The target is a LytTR family transcriptional regulator from Olivibacter.

Target sequence: MAEGRINAFGDTSILTKDGKKLPYNKRLENIMLALDPNSFFRANKQFIIAKRAIEGITIWFDNRLLVSLDTETPESLYVSKNRASEFRQWVAS

Starting binder sequence: MSKNYVVVDDELTERGEKLAKEAVAEFIKENPGLSPEELKRRAREYYILAWGYAYEQAGKEQREANQQ

Here is the predicted structure of the unmutated complex.
Amino acid sequence: MAEGRINAFGDTSILTKDGKKLPYNKRLENIMLALDPNSFFRANKQFIIAKRAIEGITIWFDNRLLVSLDTETPESLYVSKNRASEFRQWVAS
Amino acid sequence: MSKNYVVVDDELTERGEKLAKEAVAEFIKENPGLSPEELKRRAREYYILAWGYAYEQAGKEQREANQQ
């Protein structure tokens, strides 16, 4: 319970490569504006991910993509079918 | 109940750790009279702030590199 306790509105955790979960009280849209879009992608409403953290991509139910990362995440990470083409192009670029 | 996450790579992790450790070290140096418990609590606060600074500086550098 304690590990997943994050404020509901505007609360974001940065998941570091060494496993830390750092609270950062900004919305993902503002964080994405400050990041290099060649290196980071807003995968969905819950996740921004670094390209270099991606270990795999699996076609999932209803044409979503399931993204596997080299860092454990609290929830499974999906990219919607509407974003899948954009995501794949970004990964390849 | 929504939770939001930024999954960073090794480059930003190293940068954030470096800046965070430097900020904590400076705080400890400037505040030698604090109890171990207060140092730990305050060091965590500075650590988180330094990470915010690191991510903002990375964005600023990207904008400057991409200036038209």
């Amino acid at each position: 319970m304690a590990e997943g306790r994050i404020n509901a509105f505007g609360d974001t955790s940065i998941l570091t490569k060494d496993g830390k979960k750092l609270p950062y009280n900004k919305r993902l849209e503002n964080i994405m504006l400050a990041l290099d879009p060649n290196s980071f992608f807003r995968a969905n409403k819950q996740f921004i991910i670094a390209k270099r953290a991606i270990e795999g991509i699996t076609i999932w139910f209803d044409n979503r993509l399931l993204v596997s990362l080299d860092t454990e995440t609290p929830e499974s990470l999906y990219v919607s079918k509407n974003r899948a083409s954009e995501f794949r192009q970004w990964v390849a670029s | 109940m929504s939770k939001n996450y930024v999954v960073v790579d090794d480059e930003l992790t190293e940068r954030g750790e470096k800046l965070a450790k430097e900020a904590v070290a400076e705080f400890i140096k400037e505040n030698p009279g604090l109890s171990p418990e207060e140092l730990k609590r305050r060091a965590r606060e500075y650590y988180i702030l330094a990470w915010g600074y690191a991510y903002e500086q990375a964005g600023k550098e990207q904008r400057e590199a991409n200036q038209q």

However plausible, all structures and binding effects here are computed predictions, not measurements.

Step 1. The binder's T13, in helix 1, rests against target K17 and hydrogen-bonds to its backbone. Its E56, in helix 2, hydrogen-bonds to target Y24 and forms a salt bridge with K26. Would a variant with T13->V and E56->D outcompete the starting design, our first baseline?

Prediction: No, plausibly it would lose. No reliable binding pose emerges. Valine lacks threonine's hydroxyl and aspartate has less reach than glutamate, so either replacement could be responsible.

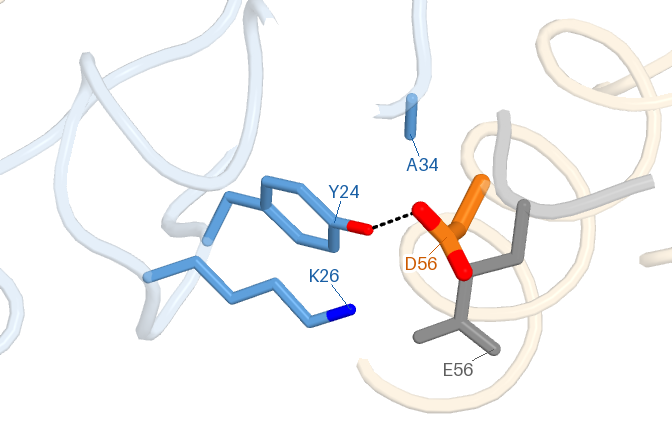
E56->D near target Y24, K26 and A34, with the old side chain gray, the new one orange and target residues blue. Dashes in these pictures mark polar contacts in a single prediction; the discussion ignores those that don't recur across predictions.

Step 2. Binder V8, in the loop after the strand, touches target I14 and T16 and pairs its backbone with L15. Any binding penalty from V8->P?

Prediction: Yes, a penalty is expected, and the binder's placement becomes uncertain. Proline has no backbone NH and restricts the chain, which may distort this loop.

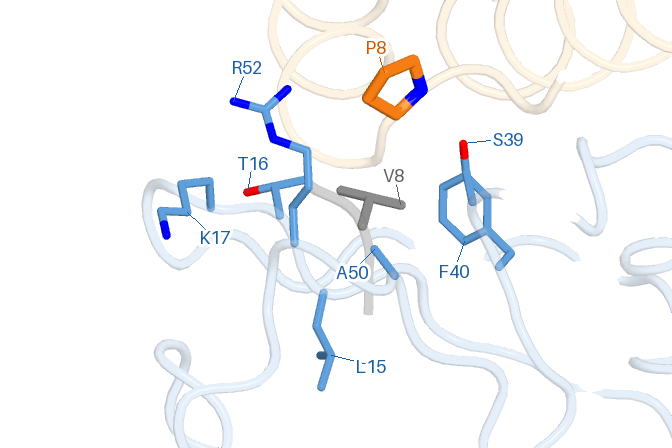
V8->P, overlaid on the baseline's pose, near target L15, T16 and K17.

Step 3. The binder's loop residue D9 lies against target A50. Is D9->M harmful or helpful?

Prediction: Very harmful, apparently, with no dependable model of the complex. The modest A50 contact does not explain so large a loss; perhaps aspartate helps shape the start of helix 1.

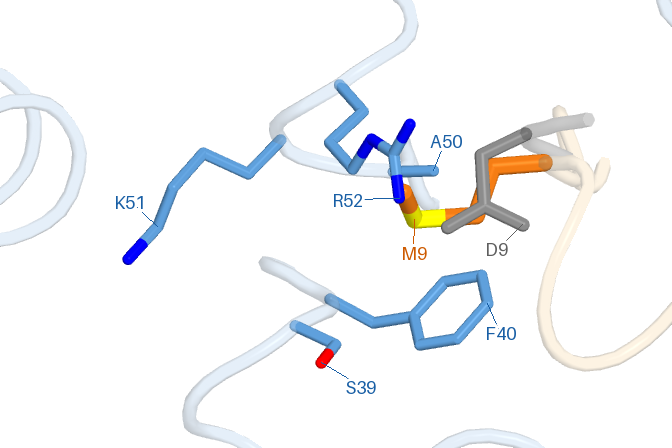
D9->M near target A50, K51 and R52.

Step 4. Binder N4, in the strand, touches target T12 and L28 and pairs with the S13 backbone. Binder D10, in helix 1, touches target K17 and forms a salt bridge with R52. Will the target be bound less tightly after N4->D and D10->E?

Prediction: No, about equally tightly in the model, so the baseline stays. D4 adds a backbone hydrogen bond with target D11, while E10 keeps K17 but loses R52. These changes may be minor, or may cancel.

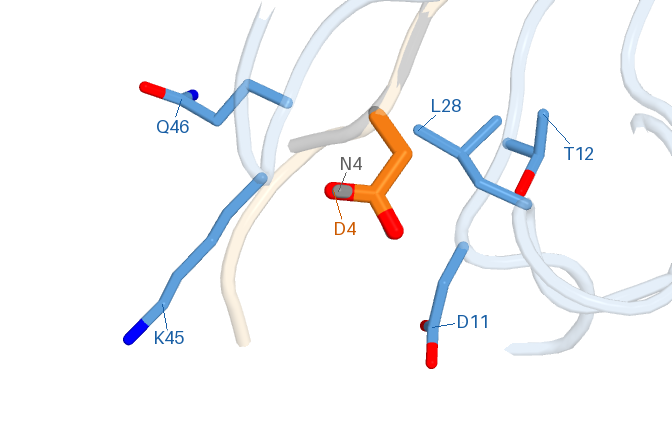
N4->D near target D11, T12 and L28.

Step 5. The binder's strand residue Y5 sits among target S13, L15, F47 and P74, its backbone paired with Q46 and I48. Assess whether Y5->R damages binding.

Prediction: It does; computed binding suffers badly, and the binder cannot be placed with confidence. This largely nonpolar site probably suits an aromatic ring much better than a flexible, charged side chain.

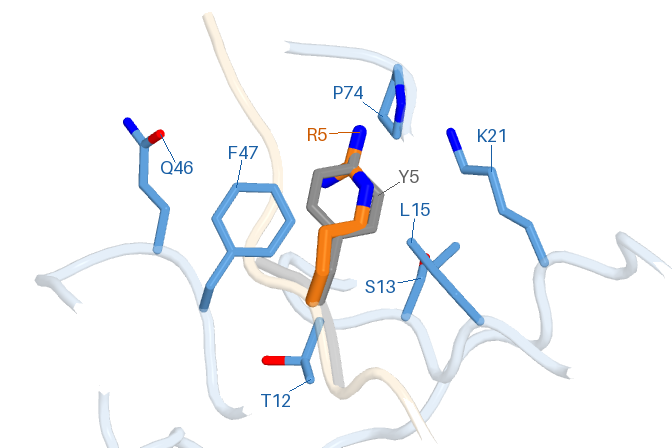
Y5->R near target S13, L15, F47 and P74.

Step 6. Binder T13 contacts target K17, while binder G52, in helix 2, only grazes target Y24. Would a variant with T13->I and G52->D outcompete the baseline?

Prediction: No, plausibly it would lose. Its pose is unresolved. Isoleucine removes a polar group, and aspartate adds bulk and charge where room may be scarce, but their effects cannot be separated.

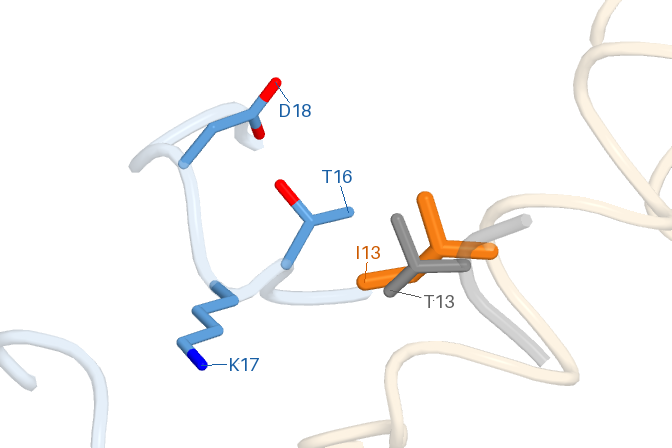
T13->I near target T16, K17 and D18.

Step 7. Binder E11, in helix 1, just brushes target R52. Any binding penalty from E11->A?

Prediction: None to speak of is expected, and no bonus either. Alanine makes no lasting target contact, suggesting that the glutamate contributes little.

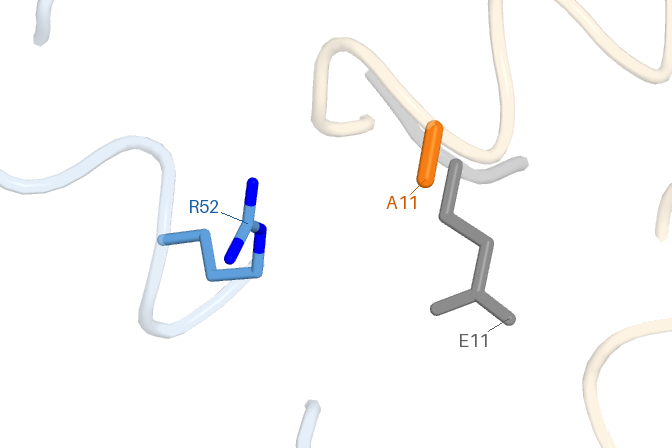
E11->A near target R52.

Step 8. Binder R44, in helix 2, has only glancing contact with target P23. Is R44->K harmful or helpful?

Prediction: Neither, apparently. Lysine keeps the positive charge and has no persistent partner on the target, as might be expected at the edge of an interface.

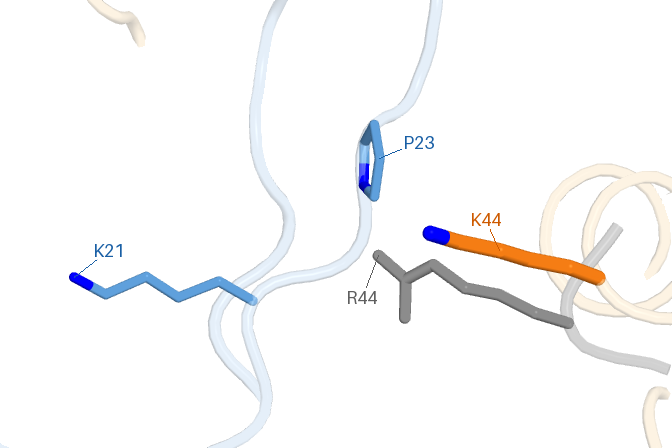
R44->K near target K21 and P23.

Step 9. Binder V8 lies against target I14 and T16, with its backbone bonded to L15. Will the target be bound less tightly after V8->K?

Prediction: Yes, less tightly in the model, with no trustworthy pose. Since lysine and proline both fare worse, this loop may prefer a compact, uncharged residue with an ordinary backbone.

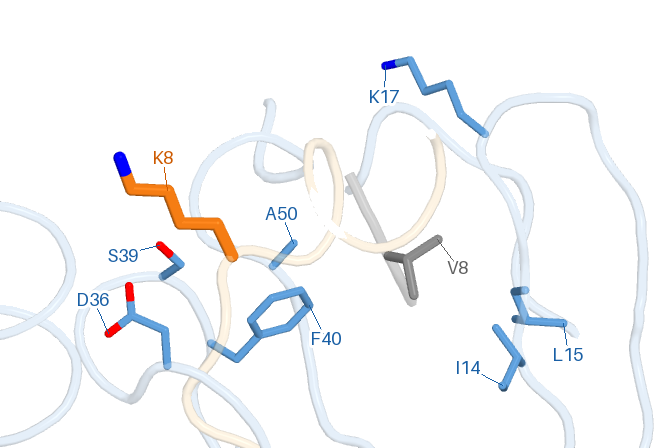
V8->K, overlaid on the baseline's pose, near target I14, L15 and K17.

Step 10. In binder helix 2, Y55 touches target Y24, I31 and L35, while R63 has no regular partner. Assess whether Y55->L with R63->K damages binding.

Prediction: It doesn't; computed binding improves greatly, and this variant becomes the baseline. L55 meets target I14, Y24 and L35, while K63 hydrogen-bonds to the target's L33 backbone and touches A34. Binder V6 loses contact with target I14. Leucine may fit the hydrophobic patch better and lysine may secure the helix end, but neither is tested alone.

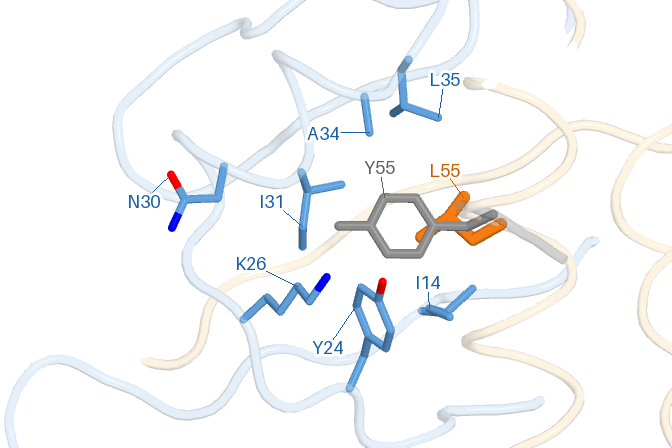
Y55->L near target I14, Y24, I31 and L35.

Step 11. Binder E17, in helix 1, forms a salt bridge with target K20 but also sits near the like-charged D18. Would the E17->V variant outcompete the baseline?

Prediction: No, plausibly it would lose. Valine merely skims target D18. Losing the salt bridge seems to cost more than relieving the repulsion gains, and valine is also less suited to a helix.

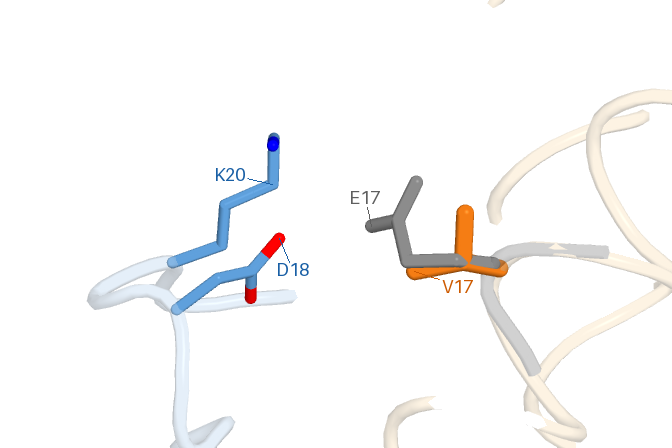
E17->V near target D18 and K20.

Step 12. Binder T13 leans on target K17 and hydrogen-bonds to its backbone. Any binding penalty from T13->D?

Prediction: None; a bonus is expected, and D13 joins the baseline. It keeps both contacts, and its negative charge may suit the nearby lysine. Elsewhere, binder V8 trades target I14 and L15 for a backbone hydrogen bond to K17, binder Y5 trades target L15 for K21, and binder D10 nears the like-charged target D70. These shifts leave the source of the gain uncertain.

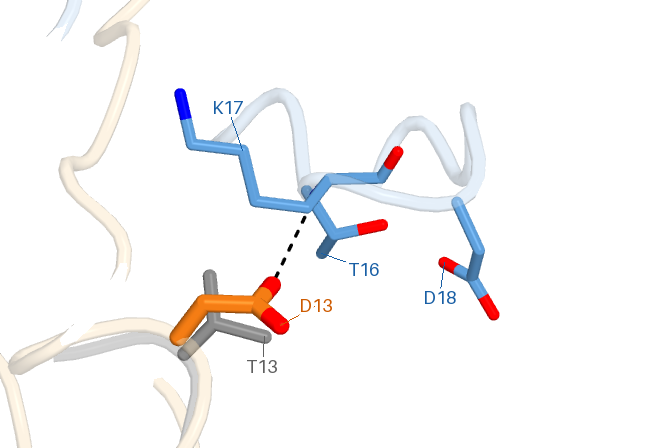
T13->D near target T16, K17 and D18.

Step 13. Binder N4 now pairs with the backbone of target D11 and S13 and touches T12 and L28, while binder D13 holds target K17. Is N4->H together with D13->Y harmful or helpful?

Prediction: Harmful, apparently. H4 keeps the same contacts, but Y13 leaves target K17 for T16 and D18, hydrogen-bonding to the latter. Among other shifts, binder V8 loses its bond to target K17 and binder E17 nears the like-charged target D18, though binder D10 gains a salt bridge with K17. Tyrosine is the likelier cause, but this step does not isolate it.

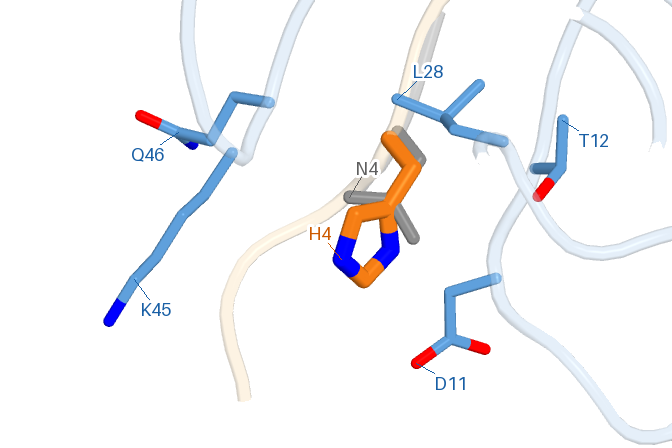
N4->H near target D11, T12 and L28.

Step 14. The binder's loop residue K3 makes a backbone hydrogen bond to target Q46, and its N4 contacts target D11, T12, S13 and L28. Will the target be bound less tightly after K3->N and N4->R?

Prediction: No, about equally tightly in the model, and neither replacement is kept. R4 loses target T12, binder L55 loses target I14, and binder Y5 regains target L15. The backbone bonds at both replaced positions survive, which may explain the tolerance.

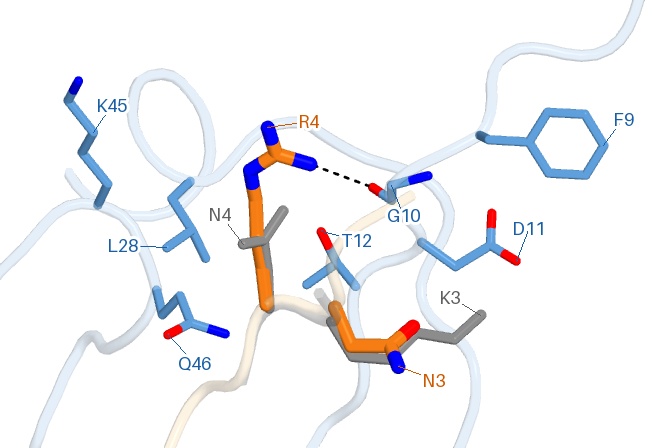
K3->N and N4->R near target D11, T12, L28 and Q46.

Step 15. Binder E11 still scarcely reaches target R52. Assess whether E11->I damages binding.

Prediction: It doesn't; computed binding is stable, and the baseline stands. Isoleucine rests against target R52, binder D10 forms a salt bridge with that arginine and leaves target D70, and binder V8 pairs again with target L15. These favorable-looking contacts bring no clear gain.

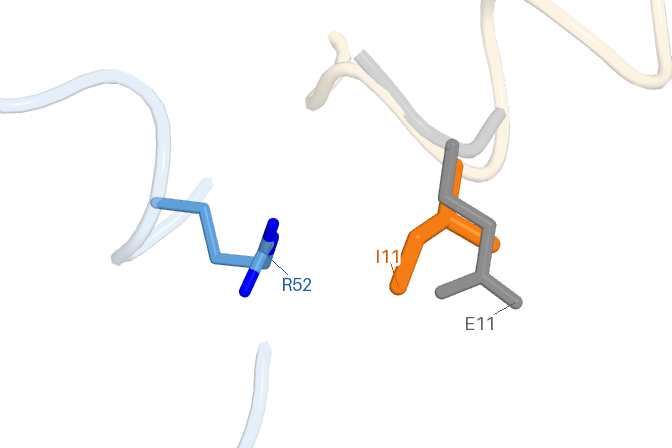
E11->I near target R52.

Step 16. E11->D shortens the binder side chain that grazes target R52 while keeping its charge. Would this variant outcompete the baseline?

Prediction: Plausibly not; they look evenly matched, so E11 stays. Aspartate finds no consistent target contact. With alanine, isoleucine and aspartate all tolerated, this position seems to matter little.

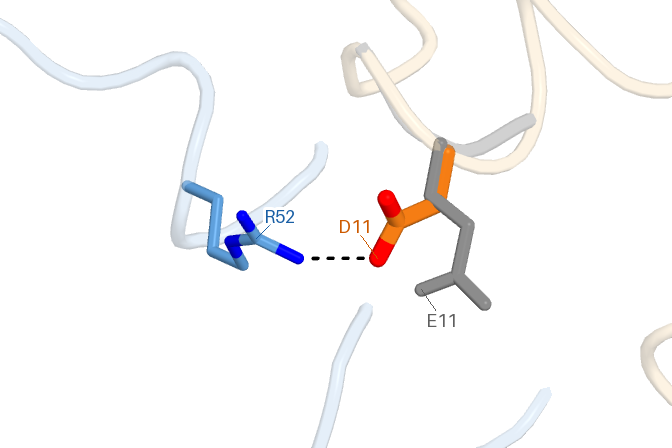
E11->D near target R52.

Step 17. Binder A58, in helix 2, makes no sustained contact with the target. Any binding penalty from A58->Y?

Prediction: None; a bonus is expected, and Y58 enters the baseline. It reaches target F40, probably covering nonpolar surface beyond alanine's reach. Binder V8 and L55 also gain packing against target K17 and I31, respectively, and binder Q62 gains a hydrogen bond to target S39.

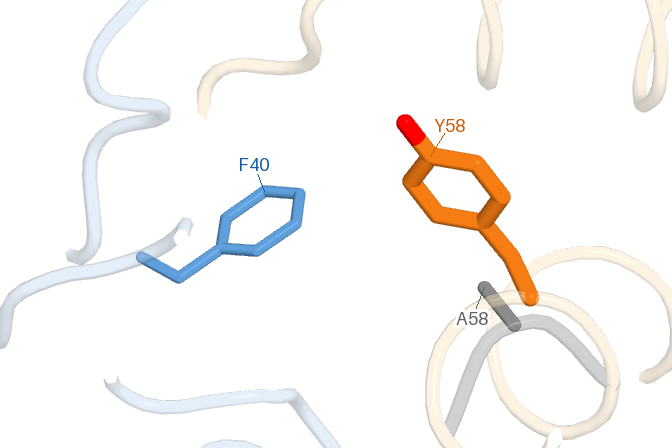
A58->Y near target F40.

The best design overall carries T13->D, Y55->L, A58->Y and R63->K. It is predicted to bind far better than the start, with a confidently modelled interface.

Final binder sequence: MSKNYVVVDDELDERGEKLAKEAVAEFIKENPGLSPEELKRRAREYYILAWGYALEQYGKEQKEANQQ

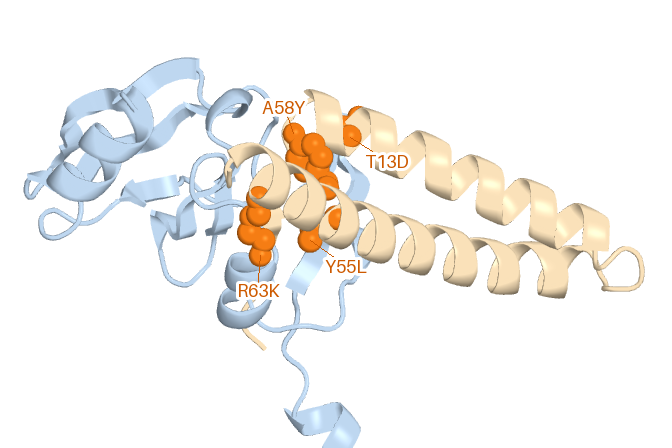
The whole final complex, with the target pale blue, the binder pale orange and side chains that differ from the start as orange spheres.

The predictions favor a binder whose strand, residues 4 to 7, pairs its backbone with target S13 and L15 on one side and Q46, I48 and A50 on the other. Aromatic Y5 and nonpolar V6 and V7 supply much of the strand's packing. In the following loop, valine at binder position 8 and aspartate at 9 are preferred to the replacements tried. In helix 1, the predictions favor aspartate at 13, beside target K17, and glutamate over valine at 17, although its salt bridge with target K20 is absent from the final model.

Binder helix 2 carries the other part of the interface through large nonpolar or aromatic side chains. Y47, I48 and W51 cover the area around target L22 and P23, L55 meets target I14, Y24, I31 and L35, and Y58 reaches target F40. The binder's polar E56, Q62, K63 and N66 add hydrogen bonds, with E56 also pairing with the charge of target K26. The benefit of L55 and K63 is seen only as a pair.

Binder positions 3, 4, 10, 11 and 44 accept some replacements without predicted gain. The predictions weigh most heavily against arginine at 5 and methionine at 9, and also against proline or lysine at 8. Valine, isoleucine and tyrosine at 13 deserve caution, as do their respective companions E56->D, G52->D and N4->H, since each is tried only within a pair that fares worse.